The target is a bacterial ModE family transcriptional regulator: MRCEIRLLLYDPAGRPFMGVGTLWLLQRIDALASVRQAALDMEMSYPKALRMIQQLENQLGQPVVVRTRGGRAHGGAVLTPFGRGFVEGYIQLIHELQDTADARISGFIRPPG

The starting nanobody, numbered sequentially along its chain, is: QVQLVESGGGLVQPGGSLRLSCAASGFTFTFLGAGWFRQDPGKEREFVAALLNSDSYTAYADSVKGRFTISRDNAKNTLYLQMNNPKPEDTAVYYCARFNGFIYYFSESSADYWGQGTQVTVSS

Co-folded model of the target and the binder:
């Protein structure tokens, strides 16, 4: 048996500002070098993608995405060094939590047959 | 436009080795996961191996663990499957796939882009 961990980060007002949707968006920005292309690839509107990025950056107090020199006219972008570090840390934390959950859950449910 | 092109398939003898390549264009492999699936005629595609995120997280089907190794070359934007000690049951069409995000489950629905496939035949 395996469980799946979904990590949500909340601001002090109790609003989520980081989760799987924002993670998937940042991964695509890295892969496609474009916020517009990343949003399109997720069937998400460009304004929504910008709002998600802005909300994350507001809470972290650091830029996560920056426009690239020579990118496409309206959407050339990369993750900042801080942004790359944040994504890597978030993924690593989820993996560590997932491993812990998998190990612990078998201790209080029946082993799979 | 996202494209995946497999190469390196062919005939190999049991106990030999073969390396499959998957050249990607229209995206980079860095944080997006990618992997290999295989299919026998008349059967479902089955998971073989995955490389998730930047470098540390690999997964393998039990049937290939210890024999196959997934890797990538970021400079060439190319994913590899090194097939050592292949067995007749490894005969299949091998597909490269891009995963649709950070995932723990590896099925056909986990991938949003596929290559055309390359045939691997393990003789004798």
């Amino acid at each position: 048996m395996r469980c799946e961990i979904r990590l949500l980060l909340y601001d002090p007002a109790g609003r989520p500002f980081m989760g799987v949707g924002t993670l998937w968006l940042l991964q695509r920005i890295d892969a496609l070098a474009s916020v517009r292309q990343a949003a399109l690839d997720m069937e998400m509107s460009y304004p929504k993608a910008l709002r998600m990025i802005q909300q994350l950056e507001n809470q972290l107090g650091q830029p996560v995405v920056v426009r690239t020199r020579g990118g496409r006219a309206h959407g050339g972008a990369v993750l900042t060094p801080f942004g790359r570090g944040f994504v890597e840390g978030y993924i690593q934390l989820i993996h560590e939590l997932q491993d812990t959950a998998d190990a612990r859950i078998s201790g209080f449910i029946r082993p799979p047959g | 436009q996202v494209q995946l092109v497999e190469s390196g398939g062919g005939l190999v003898q049991p106990g030999g080795s073969l390396r499959l390549s998957c050249a990607a264009s229209g995206f980079t492999f860095t944080f997006l996961g990618a992997g290999w699936f295989r299919q026998d005629p008349g059967k479902e595609r089955e998971f073989v191996a995955a490389l998730l995120n930047s470098d540390s997280y690999t997964a393998y089907a039990d049937s290939v663990k210890g024999r196959f190794t997934i890797s990538r070359d970021n400079a060439k934007n190319t994913l590899y499957l090194q097939m050592n000690n292949p067995k007749p049951e490894d005969t299949a069409v091998y597909y490269c796939a891009r995963f649709n995000g950070f995932i723990y489950y590896f099925s056909e629905s986990s991938a949003d882009y596929w290559g055309q496939g390359t045939q691997v035949t393990v003789s004798s």

All structures and binding effects here are computed, not measured.

## Mutant 1

Q: The starting binder, the first baseline, has no reliable pose and so no assignable contacts. What do N53->S in CDR2 and F99->L and Y105->R in CDR3 do?

A: Predicted affinity decreases. The pose stays uncertain, so contacts cannot explain why.

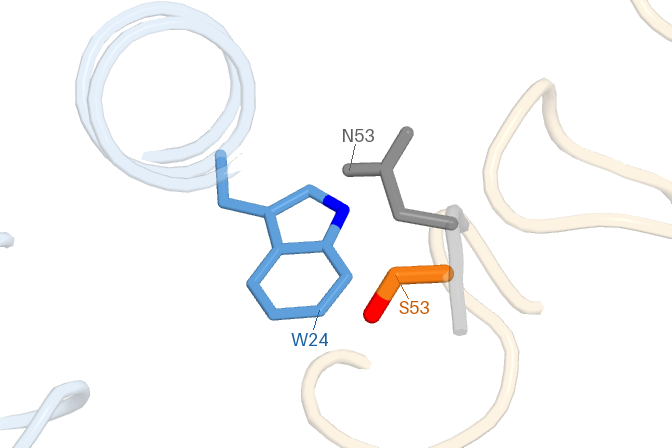
N53->S near target W24, with the old binder laid onto the new pose (old side chain gray, new orange, target residues blue). Only one of the repeated predictions is pictured each time, with dashes for its possible hydrogen bonds; a bond that most other predictions lack is treated as absent in the text.

## Mutant 2

Q: What happens when G101->F adds an aromatic ring to the starting binder's CDR3?

A: It lowers predicted affinity, with no dependable pose to interpret.

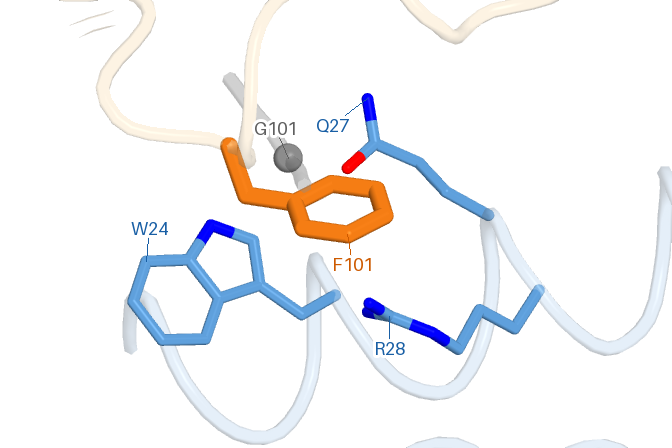
G101->F with target W24, Q27 and R28.

## Mutant 3

Q: Y57->F removes a hydroxyl from CDR2. How does the binder fare?

A: Predicted affinity falls, and the pose is too uncertain to show the hydroxyl's role.

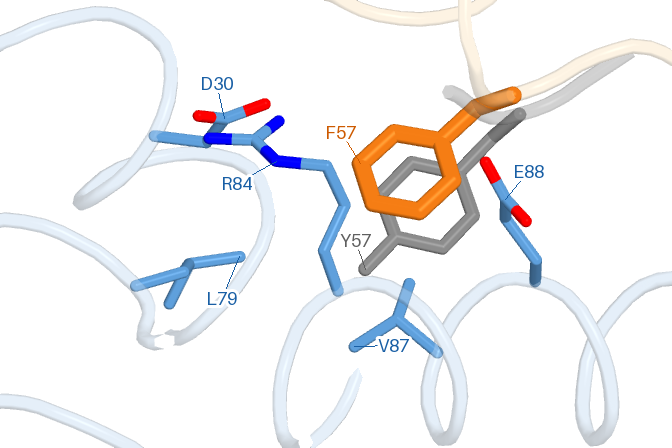
Y57->F near target D30, R84 and E88, with the old binder laid onto the new pose.

## Mutant 4

Q: What follows from T30->D and L32->V in CDR1, with F102->Y in CDR3?

A: The result is a decrease in predicted affinity, again without a trustworthy structure to explain it.

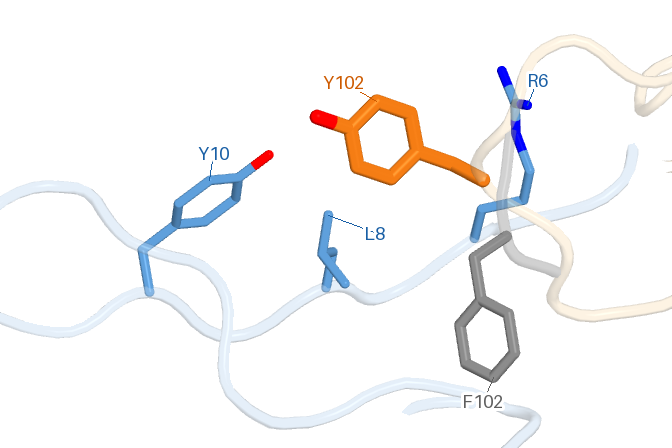
F102->Y near target R6, L8 and Y10, with the old binder laid onto the new pose.

## Mutant 5

Q: D112->E lengthens an acidic CDR3 side chain. Does one methylene matter?

A: Predicted affinity decreases. The binder's placement remains unresolved, and the starting sequence is still the baseline.

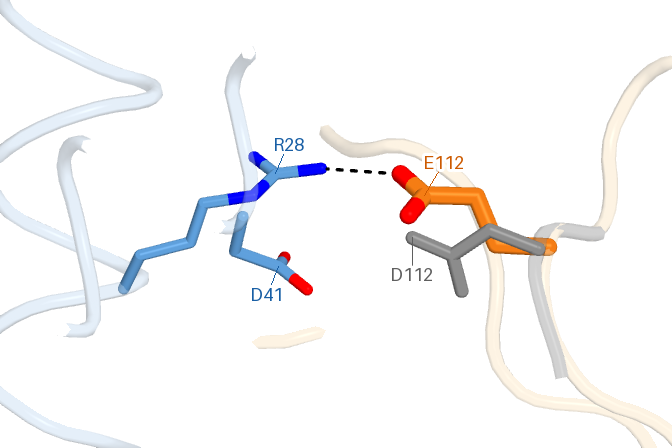
D112->E with target R28 and D41.

## Mutant 6

Q: F31->L trades a CDR1 ring for a smaller, branched side chain. What is the effect?

A: Predicted affinity increases, making this the baseline. A credible pose emerges, with L31 against target D30, R84, V87 and E88 and its backbone hydrogen-bonded to target Q27 and D30. Leucine probably fits between these helices better than a rigid ring.

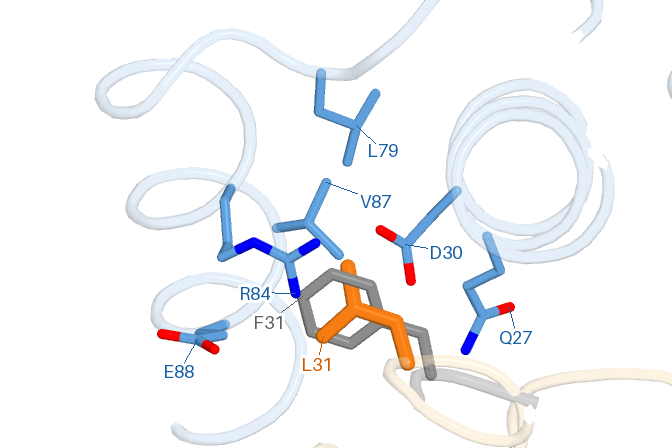
F31->L with target Q27, D30, R84, V87 and E88.

## Mutant 7

Q: L52 in CDR2 only grazes target H95. What does L52->D do?

A: Predicted affinity drops sharply, and the pose becomes unreliable. Losing so slight a contact does not explain so large an effect.

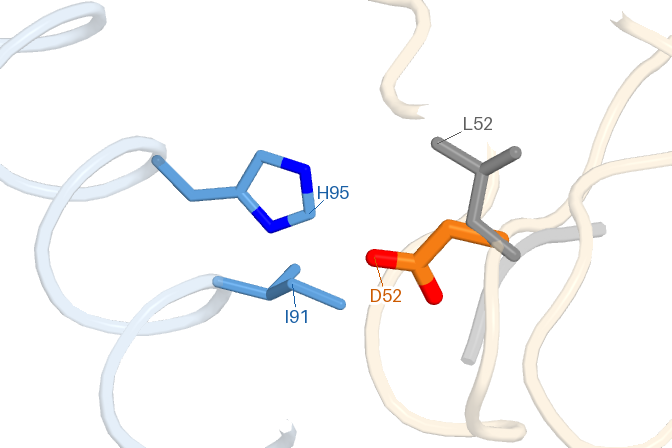
L52->D with target I91 and H95.

## Mutant 8

Q: Y104 in CDR3 rests against target Q98 and D102, hydrogen-bonding to the latter. How does Y104->Q compare?

A: It raises predicted affinity and joins the baseline. Q104 contacts target E4, I5 and Q98, hydrogen-bonding to Q98 and the I5 backbone. Binder Y57 gains a hydrogen bond to target Q92, and binder Y105 bonds to the backbone of target R2 and E4. The slimmer amide may let CDR3 settle along the target's N-terminal segment.

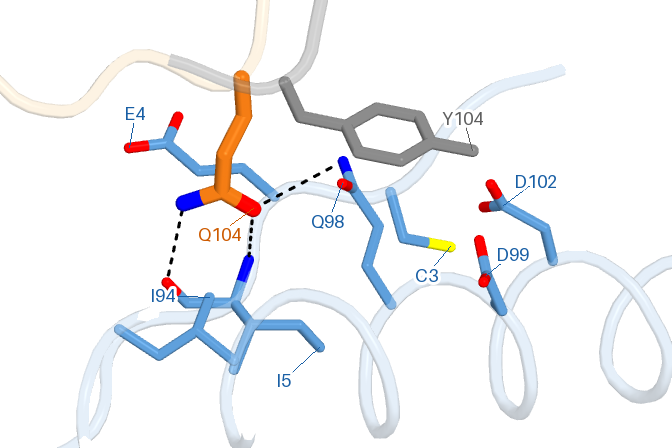
Y104->Q with target E4, I5, Q98 and D102.

## Mutant 9

Q: N100 in CDR3 lies against target W24, and its backbone hydrogen-bonds to target R28. What does N100->R change?

A: Predicted affinity decreases. R100 keeps both contacts, but binder Y105 loses its hydrogen bonds to the target backbone, suggesting a shift further along the loop.

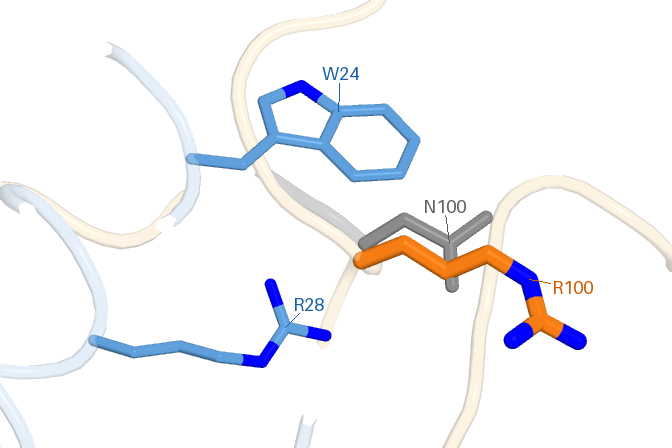
N100->R with target W24 and R28.

## Mutant 10

Q: Binder L52 grazes target H95, and binder N100 meets target W24 and R28. F102 in CDR3 contacts target L23, I91, I94 and H95, with backbone hydrogen bonds to W24 and Q27. What do L52->D, N100->R and F102->P do together?

A: Predicted affinity increases greatly, and all three enter the baseline. D52 presses against target H95, R100 keeps the old contacts, and P102 sits on target L23 and I91 without the former backbone bonds. Binder L32, S54 and D55 gain packing against target Q27, I91 and Q92 respectively, while binder L31, N53 and Y57 each lose an interaction.

Proline may stiffen CDR3 in a shape that suits this hydrophobic patch. It is never tested alone, however, and the other two mutations, unfavorable singly, may contribute in this setting.

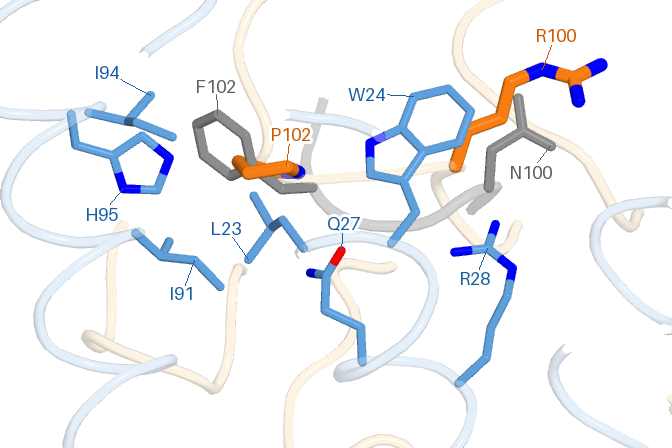
F102->P and N100->R with target L23, W24, R28 and I91.

## Mutant 11

Q: Binder L31 packs against target D30, V87 and E88. In CDR2, D55 touches target Q92 and hydrogen-bonds to H95, while Y57 touches target H95 and hydrogen-bonds to R2. What follows from L31->Q, D55->W and Y57->S?

A: Predicted affinity falls steeply, leaving no reliable pose. Lost hydrophobic packing, lost hydrogen bonds or tryptophan's bulk could each be responsible.

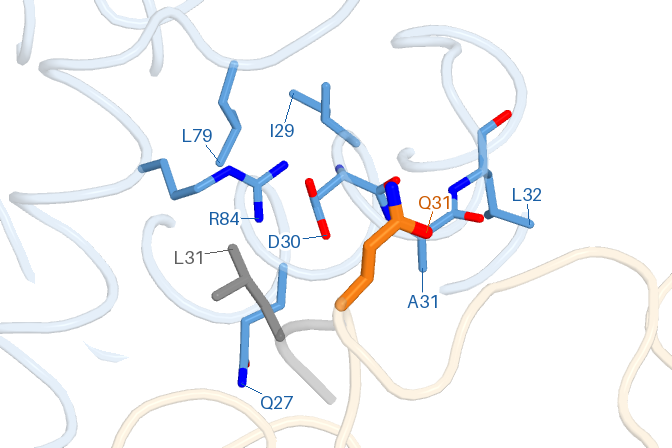
L31->Q near target Q27, D30 and R84, with the mutant laid onto the baseline pose.

## Mutant 12

Q: Binder T30 hydrogen-bonds to target D30, and binder D55 to target H95. Binder Q104 engages target R2, E4, I5, I94 and Q98. How do T30->S, D55->N and Q104->Y fare?

A: They cause a large decrease in predicted affinity. S30 hydrogen-bonds to target D30 and R84, but N55 has no lasting contact and Y104 loses target I5. Binder I103 also loses its backbone bond to target H95. Removing glutamine plausibly contributes, consistent with mutant 8.

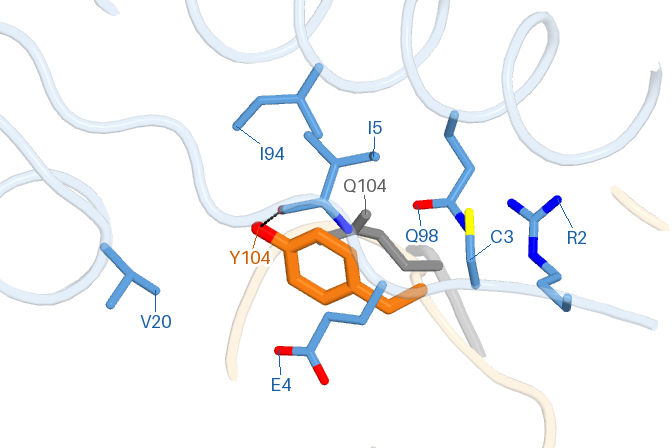
Q104->Y with target R2, E4, I5, I94 and Q98.

## Mutant 13

Q: Binder L31 sits against target D30, V87 and E88, binder Q104 bonds to the target's I5 backbone, and binder Y105 touches target E4. What do L31->I, Q104->Y and Y105->R do?

A: Predicted affinity decreases sharply, and the binder cannot be placed with confidence. Disturbing CDR1 and CDR3 together may be the cause, though their shares cannot be separated.

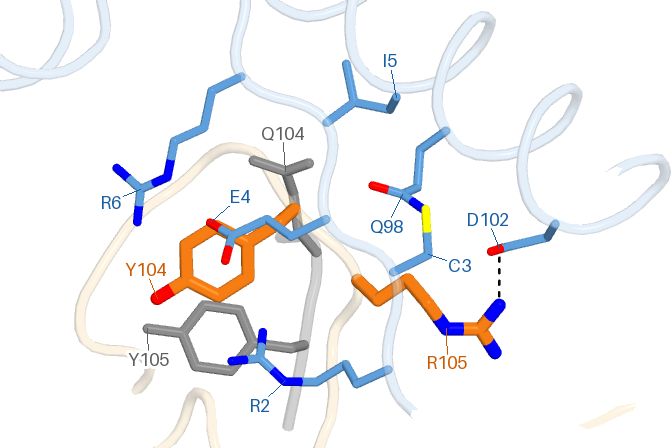
Q104->Y and Y105->R with target R2, E4, I5 and Q98.

## Mutant 14

Q: Binder S54 touches target I91, binder D55 meets target Q92 and H95, and F106 in CDR3 lies against target R2. What about S54->Q, D55->H and F106->E?

A: Predicted affinity goes down. Q54 reaches target E88, but H55 and E106 find no steady partner. Binder Y57 and Q104 lose hydrogen bonds to target R2, so the ring at 106 may help position that arginine.

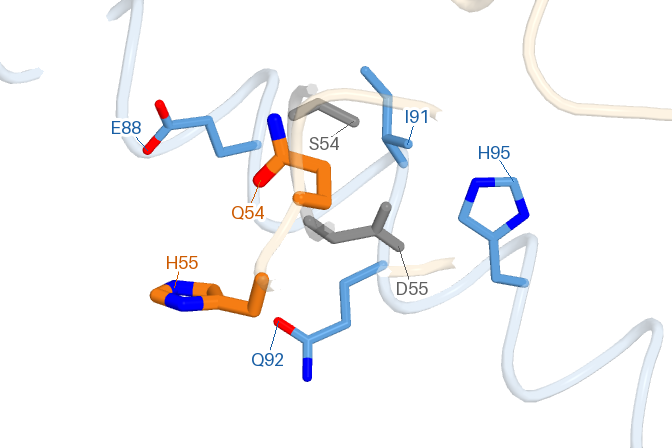
S54->Q and D55->H with target E88, I91, Q92 and H95.

## Mutant 15

Q: Binder T30, S54 and F106 contact target D30, I91 and R2 respectively. What results from T30->G, S54->G and F106->Y?

A: Predicted affinity rises, and the baseline takes all three. Y106 keeps the packing against target R2 and adds a hydrogen bond. The glycines make little or no contact, but binder L31 regains target R84 and its backbone bond to target D30. Binder D52 replaces D55 in hydrogen-bonding to target H95. Both the new hydroxyl and freer loop backbones could contribute.

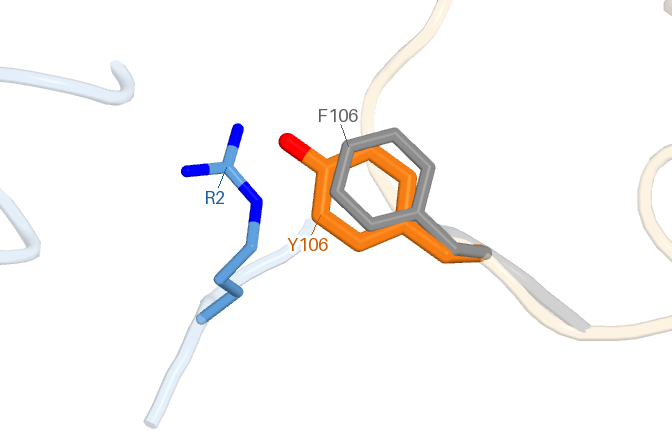
F106->Y with target R2.

## Mutant 16

Q: In CDR1, F27 contacts target A31 and L32, and the binder's own L32 contacts target Q27 and A31. Binder D52 hydrogen-bonds to target H95. What do F27->Y, L32->T and D52->F do?

A: Predicted affinity decreases substantially. Y27 retains only target A31, T32 just brushes its partners, and F52 trades the hydrogen bond for packing against target I91 and H95. That packing, and a new bond from binder Y57 to target D99, apparently cannot offset the losses.

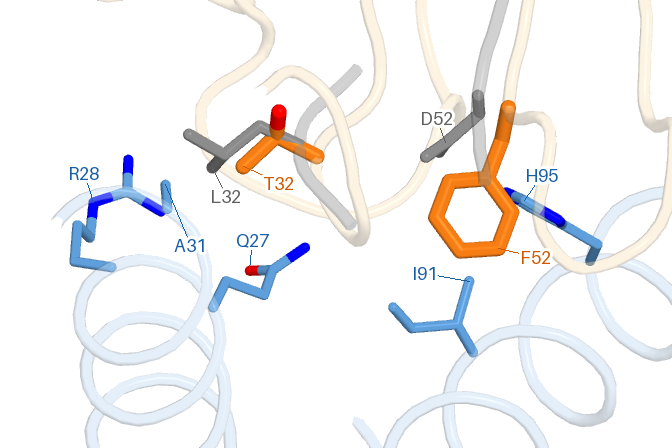
L32->T and D52->F with target Q27, A31, I91 and H95.

## Mutant 17

Q: How does D52->S alone fare, at the binder position that hydrogen-bonds to target H95?

A: Predicted affinity plunges, and the pose becomes uncertain. Serine may lack the reach or charge to engage H95. Given mutant 7, aspartate's value seems to depend on the surrounding loops.

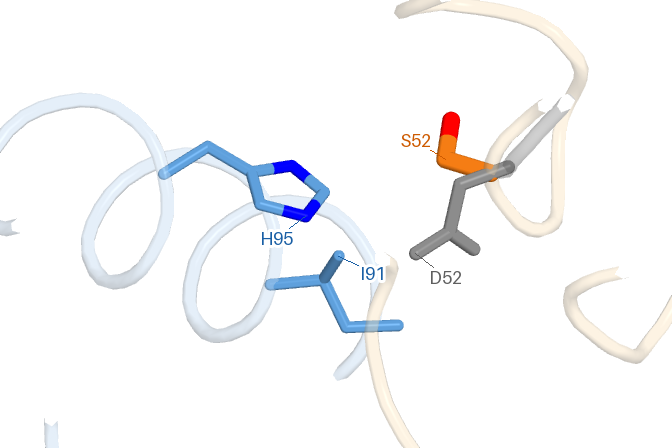
D52->S near target I91 and H95, with the mutant laid onto the baseline pose.

## Mutant 18

Q: Binder L32 rests against target Q27 and A31. What is the effect of L32->V?

A: A large drop in predicted affinity follows, with no dependable pose. Valine, like threonine in mutant 16, is shorter and branches near the backbone, so it probably cannot reach the helix as leucine does.

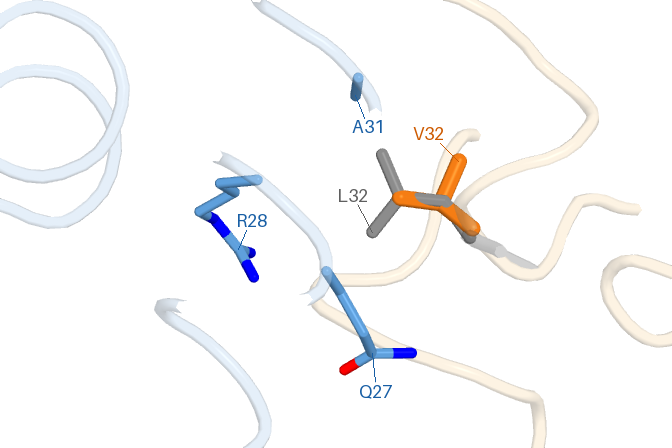
L32->V near target Q27, R28 and A31, with the mutant laid onto the baseline pose.

## Mutant 19

Q: In CDR1, G26 skims target L32 and F27 covers target A31 and L32. Binder Y57 meets target R2 and H95. What comes of G26->T, F27->R and Y57->S?

A: Predicted affinity decreases strongly, and no convincing pose remains. Losing two aromatic contacts is a plausible cause, although no mutation is isolated.

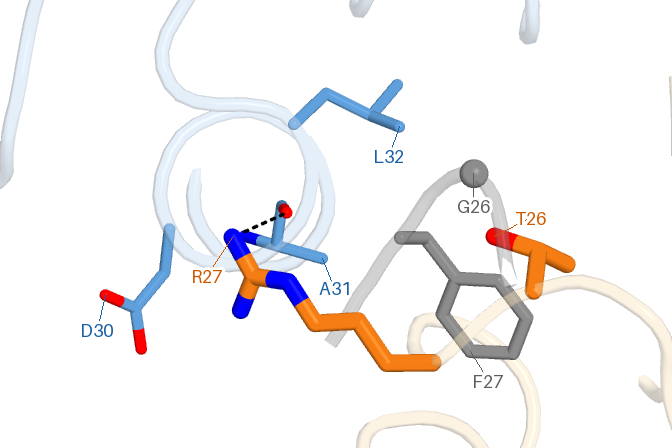
F27->R and G26->T near target D30, A31 and L32, with the mutant laid onto the baseline pose.

## What the predictions favor

The best design is mutant 15, with a confidently modelled interface and far higher predicted affinity than the start. It carries T30->G, F31->L, L52->D, S54->G, N100->R, F102->P, Y104->Q and F106->Y.

Its sequence is: QVQLVESGGGLVQPGGSLRLSCAASGFTFGLLGAGWFRQDPGKEREFVAALDNGDSYTAYADSVKGRFTISRDNAKNTLYLQMNNPKPEDTAVYYCARFRGPIQYYSESSADYWGQGTQVTVSS

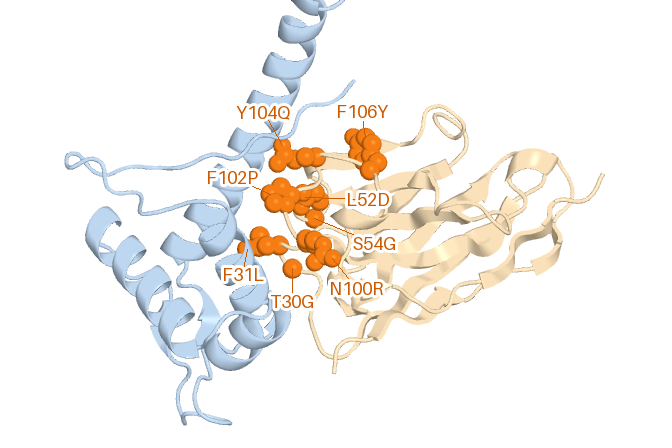
The final complex, with the target pale blue, the binder pale orange and side chains that differ from the start as orange spheres.

In CDR1, the predictions favor leucine at 31, between target D30 and the helix bearing V87, and leucine at 32, against target Q27 and A31. Binder F27 extends this hydrophobic packing.

In CDR3, they favor glutamine at 104, whose amide can bond to the target's I5 backbone. Proline at 102, on target L23, I91 and I94, and tyrosine at 106, against target R2, are supported only in combinations. Binder R100 rests on target W24, while binder R98 and D112 form salt bridges with target D41 and R28 respectively, though each also lies near a like charge.

In CDR2, they favor aspartate at 52 facing target H95, but only alongside the other retained mutations. Binder Y57 spans target R2 and H95.

The predictions argue against shortening binder L32, restoring a ring at 31 or 104, or replacing D52 once it bonds to target H95. More tentatively, since the evidence comes from combined mutations, they also disfavor removing the binder's aromatic rings at 27, 57, 105 and 106.